# Antibody replacements against an ArsR family regulator

The target is a DNA-binding transcriptional regulator of the ArsR family.

Target sequence: MKNSDDFLDGDIAGAAALMTMLASEARLQILCRLLDGERSVGDLAQACAVSQSTMSQQLKKLKEAGLVDSRRAGQTIYYSVKGHEAAAVLETLHKLYCAREE

Starting antibody Fv, with heavy (HC) and light (LC) chains each numbered sequentially: VH: EVQLLESGGGLVQPGGSLRLSCAASGFLFEFFDMAWVRQAPGKGLEWVSLLKNDENKQYYADSVKGRFTISRDNSKNTLFLQMNRLRVEDTAVYFCVRPSFYMPGALDLWGRGTLVTVSS VL: DIQMTQSPSTLSASVGDRVTMTCRASQTVKNYLAWYQQKPGKAPKLLIYQASNLESGIPSRFSGSGSGTEFTLTISSLQPDDVATYYCQQDYKGLTFGLGTKVEIK

Co-folded model of the target and the binder:
Amino acid sequence: MKNSDDFLDGDIAGAAALMTMLASEARLQILCRLLDGERSVGDLAQACAVSQSTMSQQLKKLKEAGLVDSRRAGQTIYYSVKGHEAAAVLETLHKLYCAREE
Amino acid sequence: EVQLLESGGGLVQPGGSLRLSCAASGFLFEFFDMAWVRQAPGKGLEWVSLLKNDENKQYYADSVKGRFTISRDNSKNTLFLQMNRLRVEDTAVYFCVRPSFYMPGALDLWGRGTLVTVSS
Amino acid sequence: DIQMTQSPSTLSASVGDRVTMTCRASQTVKNYLAWYQQKPGKAPKLLIYQASNLESGIPSRFSGSGSGTEFTLTISSLQPDDVATYYCQQDYKGLTFGLGTKVEIK
């Protein structure tokens, strides 16, 4: 018997995991920038003012959580957002915390 | 891959109408504000209109208010600009632009532009 | 409306020169200022956002500085590929562009 009437019968564990990954200033900044398009590790590290090794550790966490994908182009690794779930939450957070009135 | 492509430009007489379309691909269109910027031949850039992705709030430059209408269809990843009562001074290349999600005041993705010529 | 004044209108320099152009706002825009490069027949390209932050993929010879009403775009060593018109743009109140600075090689 399957019942889709209750939203919480869906993937509540997945939802909690998403919220746990988003509970990081560093990961929020990374994902917001990746919504604009794919970025190399070097570009993200420069943009966030951290070392490439620190950025790689954060990107590895995001990839293991299924929130980003990577591709290699020569010696460069590019990351991009995977799926719509993070984008929808980030849009809401952006409206609540980052909106400028006029 | 990530791109904006405008269409619908052409030659029109003063007082006429045109509808511009902008096809978006390679990004999650529904989560972005979208805008139009124009450039008269040999001139600088002029903001025309902004459509916020939330609540369909619409903003217009004073020079086009009441004559132009911005809209979108998220199911088709398409932005529109309906231009009515066109004037010679509306002659320009019209660019579809995407404000950055991270820094919305920065216009980080531009289409190639479509030329609108208003003349007798 | 906030008016953006760019100077000079045209700038000629040699390959390798350090070039500087300015953008002045009629009232404070804080750091809500962007710079764009536009080559003939092409769309503008974002170079700098928030006055001083370099956009992804833009060469490090480009830098921006300033806040409030006075802003500067600098190219540390002019290259042939940098021949273009450069526009500043504020988004603190509304959205307005400067009239551009055309950069040429002597």

All structures and binding changes here come from a model's predictions for each variant, not from measurements.

## Candidate 1: HC Phe32Tyr and Phe101Leu

With the starting design as the reference, what follows from changing these CDR-H1 and CDR-H3 rings?

Prediction: The modelled interface deteriorates sharply, and no reliable pose emerges. In the reference, HC Phe32 rests against target Leu35, while HC Phe101 nestles among target Cys32, Leu35, Leu90, Glu91 and His94. Either replacement could disturb this largely nonpolar packing.

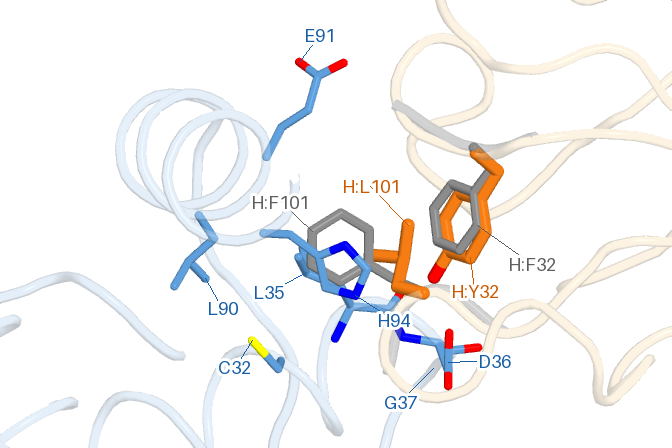
HC Phe32Tyr and Phe101Leu overlaid on the earlier pose near target Leu35, Leu90 and His94, with old side chains gray, new ones orange and target residues blue. Only one of the repeated predictions is pictured each time, with dashes for its possible hydrogen bonds; the text follows the consensus of the predictions, so the two can differ.

## Candidate 2: LC Tyr32Trp and Tyr92Ile

How do a larger CDR-L1 ring and an aliphatic CDR-L3 residue fare?

Prediction: The modelled interface is essentially unchanged, so the reference stays. LC Trp32 lies against target Arg100 as tyrosine did. LC Ile92 loses a backbone hydrogen bond to that arginine and only grazes target Glu101 and Glu102.

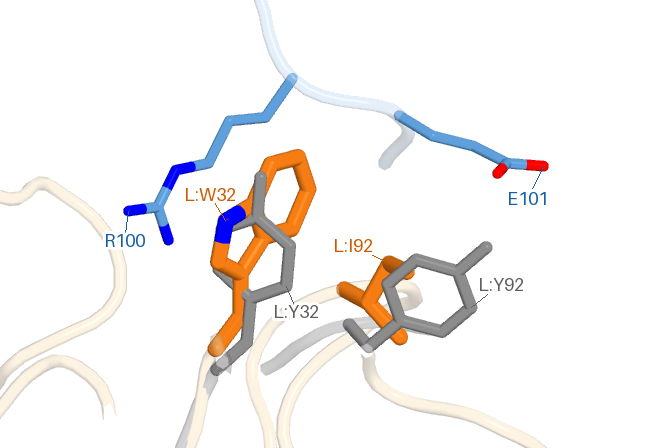
LC Tyr32Trp and Tyr92Ile with target Arg100 and Glu101.

## Candidate 3: HC Leu28Glu and Phe32Pro, LC Tyr92Gly and Lys93Arg

What happens when CDR-H1 and CDR-L3 change together?

Prediction: A severe deterioration leaves the modelled interface without a dependable pose. Previously, HC Leu28 and Phe32 met target His84 and Leu35, LC Tyr92 bonded to target Arg100, and LC Lys93 brushed target Glu102. Proline and glycine may alter the loops' shapes, but no single cause is isolated.

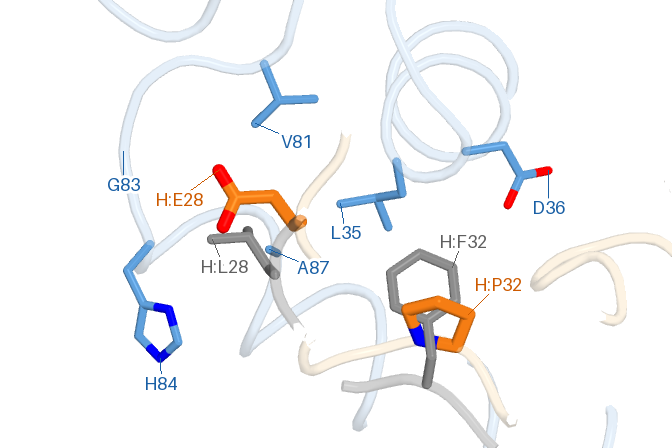
HC Leu28Glu and Phe32Pro with target Leu35, Asp36 and His84.

## Candidate 4: HC Asn53Lys and Ser100Asp

What does adding charges to CDR-H2 and CDR-H3 do?

Prediction: The modelled interface deteriorates greatly, with no trustworthy pose. In the reference, HC Asn53 hydrogen-bonds to target Glu91, and HC Ser100 to target Asp36. Aspartate might repel Asp36, and lysine may be too long despite complementing Glu91's charge.

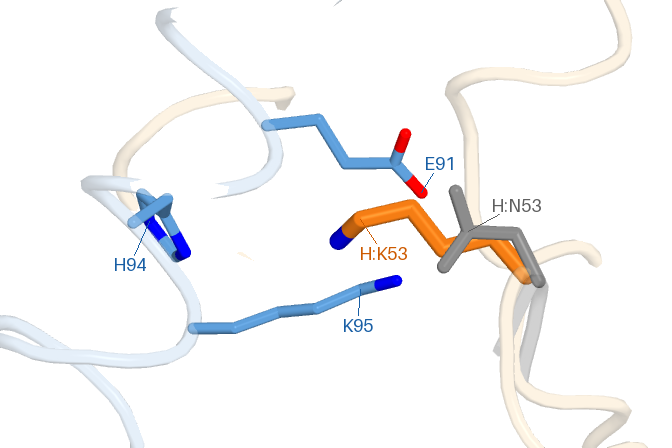
HC Asn53Lys overlaid on the earlier pose near target Glu91, His94 and Lys95.

## Candidate 5: HC Phe32Tyr and LC Tyr32His

How does the design respond to different rings in CDR-H1 and CDR-L1?

Prediction: Again the modelled interface deteriorates drastically, and the pose is uncertain. The original rings contact target Leu35 and Arg100, respectively. HC Phe32Tyr also appears in candidate 1, so its hydroxyl may fit poorly, though it is never tested alone.

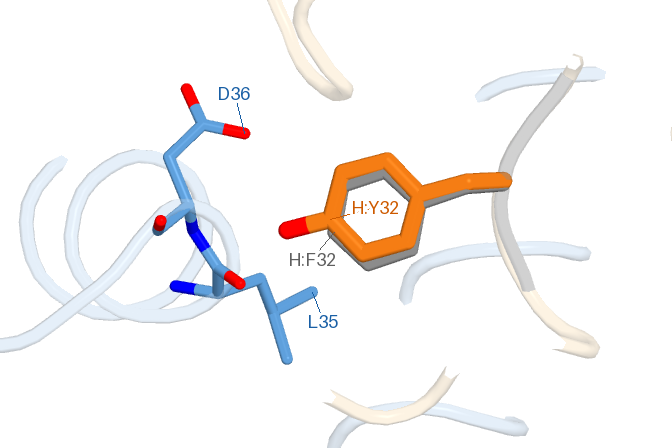
HC Phe32Tyr overlaid on the earlier pose near target Leu35 and Asp36.

## Candidate 6: HC Leu28Tyr

What comes of an aromatic residue at this CDR-H1 position?

Prediction: The modelled interface holds about level, and the starting design remains the reference. Tyrosine keeps leucine's contact with target His84, reaches Ala87 and hydrogen-bonds to the Gly83 backbone. These extra contacts bring no evident benefit.

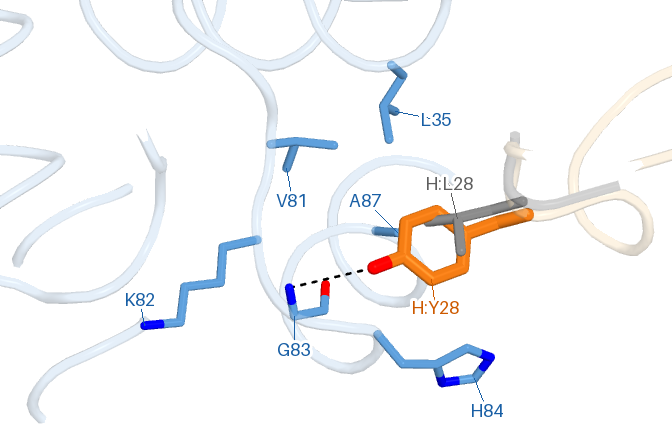
HC Leu28Tyr with target Gly83, His84 and Ala87.

## Candidate 7: HC Phe32His and Tyr102Gly, LC Tyr32Trp and Tyr92Ile

What if candidate 2's pair joins replacements in CDR-H1 and CDR-H3?

Prediction: The modelled interface improves, and all four carry into the new reference. HC His32 still rests on target Leu35 and adds hydrogen bonds to its backbone and to Asp36. HC Gly102 gives up tyrosine's contacts with target Cys32 and Arg33 but bonds to Asp36 through its backbone. LC Trp32 stays against target Arg100, while LC Ile92 pairs backbones with target Glu101.

The LC pair made little difference alone, which points toward the HC replacements without separating them.

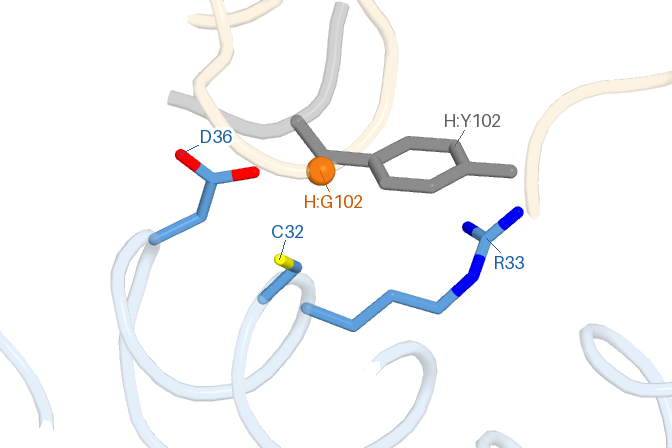
HC Tyr102Gly with target Cys32, Arg33 and Asp36.

## Candidate 8: HC Tyr59Ser and Pro104Val

How do a smaller CDR-H2 residue and a proline-free CDR-H3 site compare?

Prediction: Together they improve the modelled interface and enter the reference. HC Ser59 drops tyrosine's contacts with target Glu102, while HC Val104 keeps proline's contact with target Cys98 and adds His94. Target Arg100 gains a salt bridge with HC Asp33 and packing from HC Leu50, which may outweigh the lost HC Asp54 bridge to target Lys95.

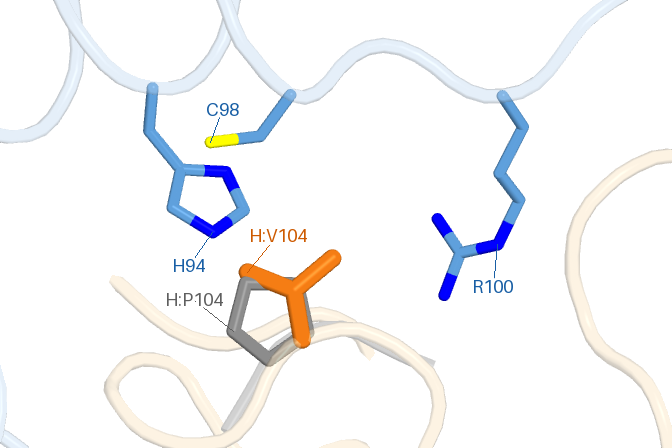
HC Pro104Val with target His94, Cys98 and Arg100.

## Candidate 9: HC Phe101Ile and Gly102Val

What is the effect of two adjacent branched residues in CDR-H3?

Prediction: The modelled interface deteriorates steeply. HC Ile101 retains target Leu35 and His94 but loses Cys32, Leu90 and Glu91. HC Val102 adds packing against target Arg33 and Asp36, yet the HC Asp33 and Leu50 contacts with target Arg100 vanish. Poorer filling of the phenylalanine's site probably contributes.

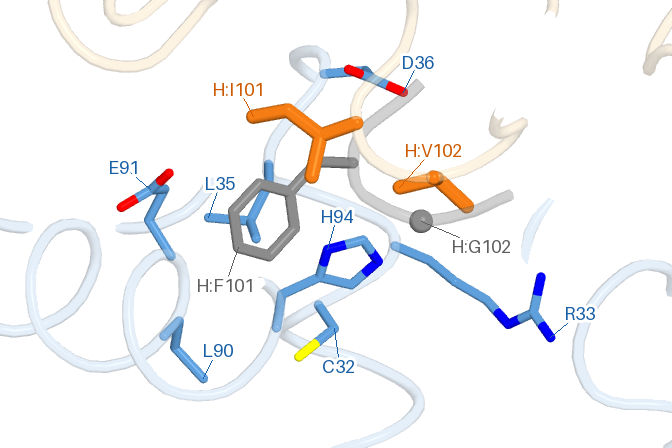
HC Phe101Ile and Gly102Val with target Cys32, Leu35, Asp36 and Leu90.

## Candidate 10: HC His32Ile and LC Trp32Phe

What happens when these CDR-H1 and CDR-L1 side chains lose their nitrogens?

Prediction: This pair makes the modelled interface deteriorate. HC Ile32 touches target Leu35 but cannot reproduce histidine's hydrogen bonds. LC Phe32 has no stable contact where tryptophan covered target Cys98, Ala99 and Arg100. Either loss could matter.

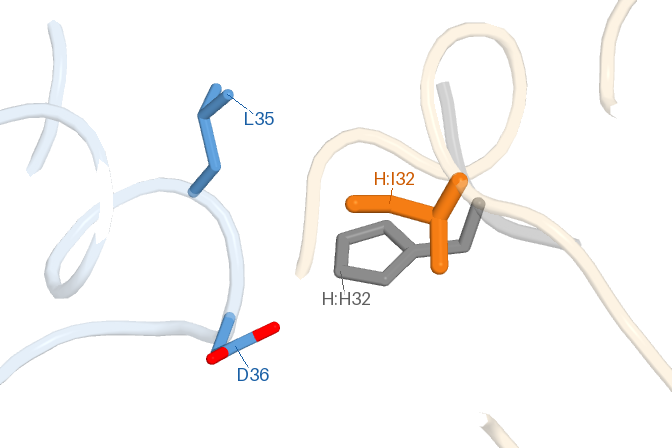
HC His32Ile with target Leu35 and Asp36.

## Candidate 11: HC Asn53Tyr and LC Ser56Glu

How do larger residues fare in CDR-H2 and CDR-L2?

Prediction: The modelled interface deteriorates substantially. HC Tyr53 leans on target Glu91 without asparagine's hydrogen bond. LC Glu56 gains a salt bridge to target Arg39 but replaces serine's hydrogen bond to target Asp43 with a close, probably repulsive, like charge.

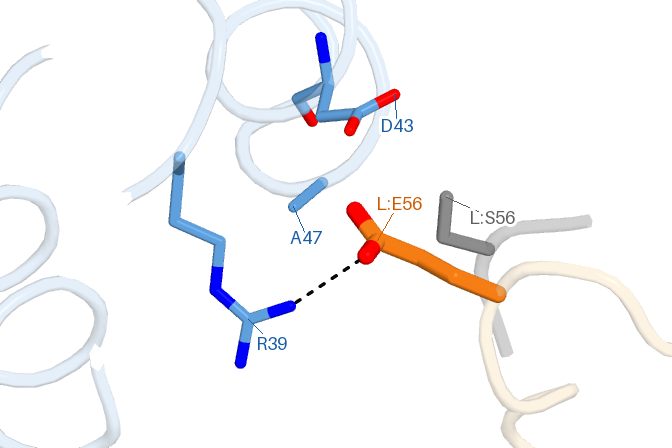
LC Ser56Glu with target Arg39, Asp43 and Ala47.

## Candidate 12: HC Phe101Leu

What does this CDR-H3 replacement do by itself?

Prediction: On its own, it makes the modelled interface deteriorate. Leucine keeps packing against target Leu35 and His94 but loses Cys32, Leu90, Glu91 and the backbone bond to His94. HC His32 also loses target Leu35. The site appears to need the ring's breadth as well as its hydrophobicity.

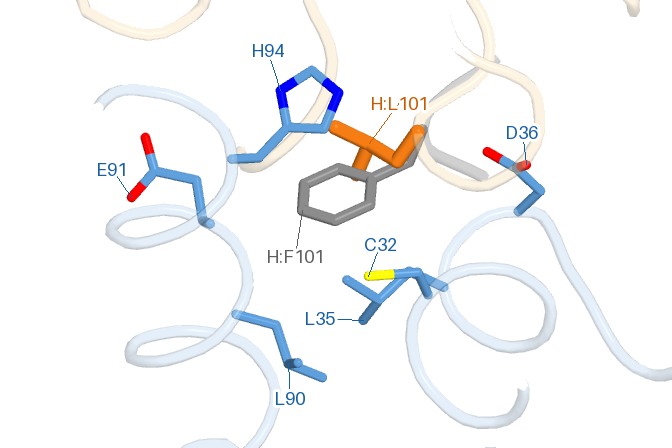
HC Phe101Leu with target Cys32, Leu35, Leu90, Glu91 and His94.

## Candidate 13: LC Gly94Leu

What follows from giving this CDR-L3 glycine a side chain?

Prediction: The modelled interface improves, and LC Leu94 joins the reference. Neither residue contacts the target consistently, so contacts do not explain the gain. Leucine might restrict the loop's flexibility.

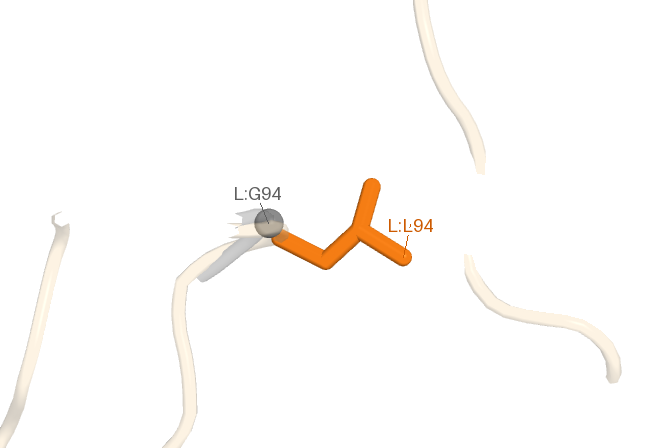
LC Gly94Leu, with no target residue near enough to draw.

## Candidate 14: HC Gly102Tyr, LC Trp32Tyr, Ile92Tyr and Leu94Gly

What happens when these positions return to their starting residues?

Prediction: With these reversions, the modelled interface deteriorates. HC Tyr102 contacts target Gln29, Cys32 and Arg33, but LC Tyr32 loses target Cys98, and LC Tyr92 loses the backbone bond to target Glu101. HC Asp33 and Leu50 release target Arg100. Undoing the helpful LC Leu94 may also contribute.

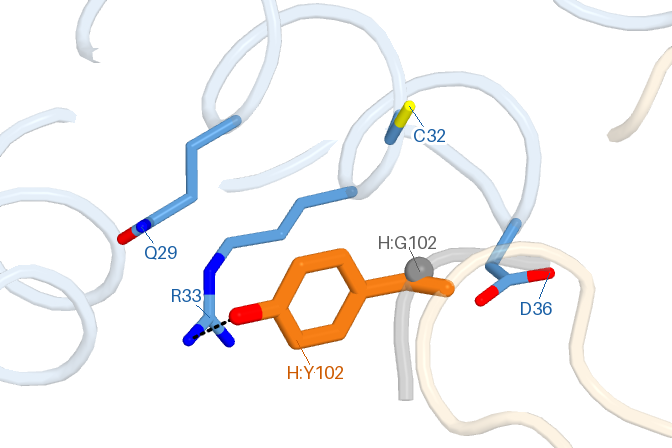
HC Gly102Tyr with target Gln29, Cys32, Arg33 and Asp36.

## Candidate 15: HC Leu50Phe, Asp54Leu, Ser100Gln and Gly102Val

How does extra bulk across CDR-H2 and CDR-H3 fare?

Prediction: The modelled interface deteriorates by a wide margin. HC Gln100 and Val102 lose their predecessors' hydrogen bonds to target Asp36, and HC Phe50 loses target Arg100, as does HC Asp33. New packing by HC Leu54 on target Glu91 and Lys95, and by Val102 on target Cys32, apparently cannot compensate.

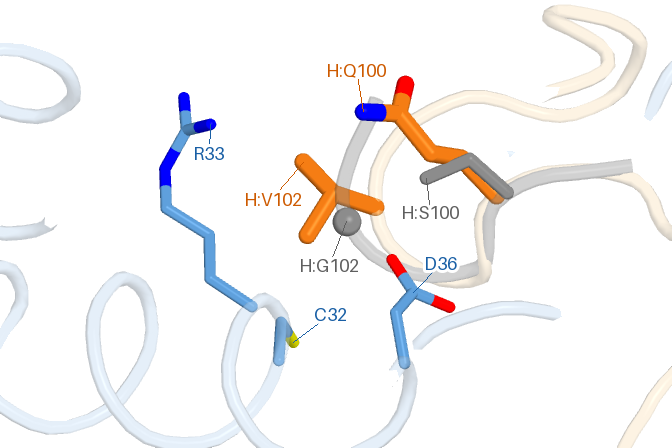
HC Ser100Gln and Gly102Val with target Cys32, Arg33 and Asp36.

## The final design

Candidate 13 is the best overall, with a confidently modelled interface that improves greatly on the start. It carries HC Phe32His, Tyr59Ser, Tyr102Gly and Pro104Val, plus LC Tyr32Trp, Tyr92Ile and Gly94Leu.

Final sequence: VH: EVQLLESGGGLVQPGGSLRLSCAASGFLFEFHDMAWVRQAPGKGLEWVSLLKNDENKQSYADSVKGRFTISRDNSKNTLFLQMNRLRVEDTAVYFCVRPSFGMVGALDLWGRGTLVTVSS VL: DIQMTQSPSTLSASVGDRVTMTCRASQTVKNWLAWYQQKPGKAPKLLIYQASNLESGIPSRFSGSGSGTEFTLTISSLQPDDVATYYCQQDIKLLTFGLGTKVEIK

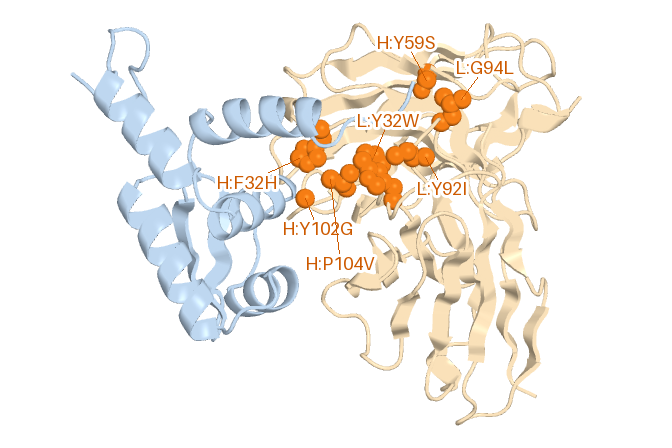
The final complex, target pale blue and binder pale orange, with side chains that differ from the start as orange spheres.

## What this target wants

The predictions favor a broad aromatic ring, HC Phe101, among target Cys32, Leu35, Leu90, Glu91 and His94. Beside it, target Asp36 is held by HC Arg98's positive charge and by hydrogen bonds from HC His32, Ser100 and the Gly102 backbone. Compact polar residues, HC Asn53 and LC Ser56, suit target Glu91 and Asp43.

Near the target's C-terminus, the favored designs surround Arg100 with acidic HC Asp33 and LC Asp91 and with packing from HC Leu50 and LC Trp32. HC Val104 covers target Cys98, and LC Leu94 helps without steady contact.

The predictions argue against leucine or isoleucine at HC 101. Less certainly, because these replacements came in groups, they disfavor tyrosine at HC 32, larger residues at HC 53, 100 and 102, and acidic residues at HC 100 or LC 56, which face target aspartates.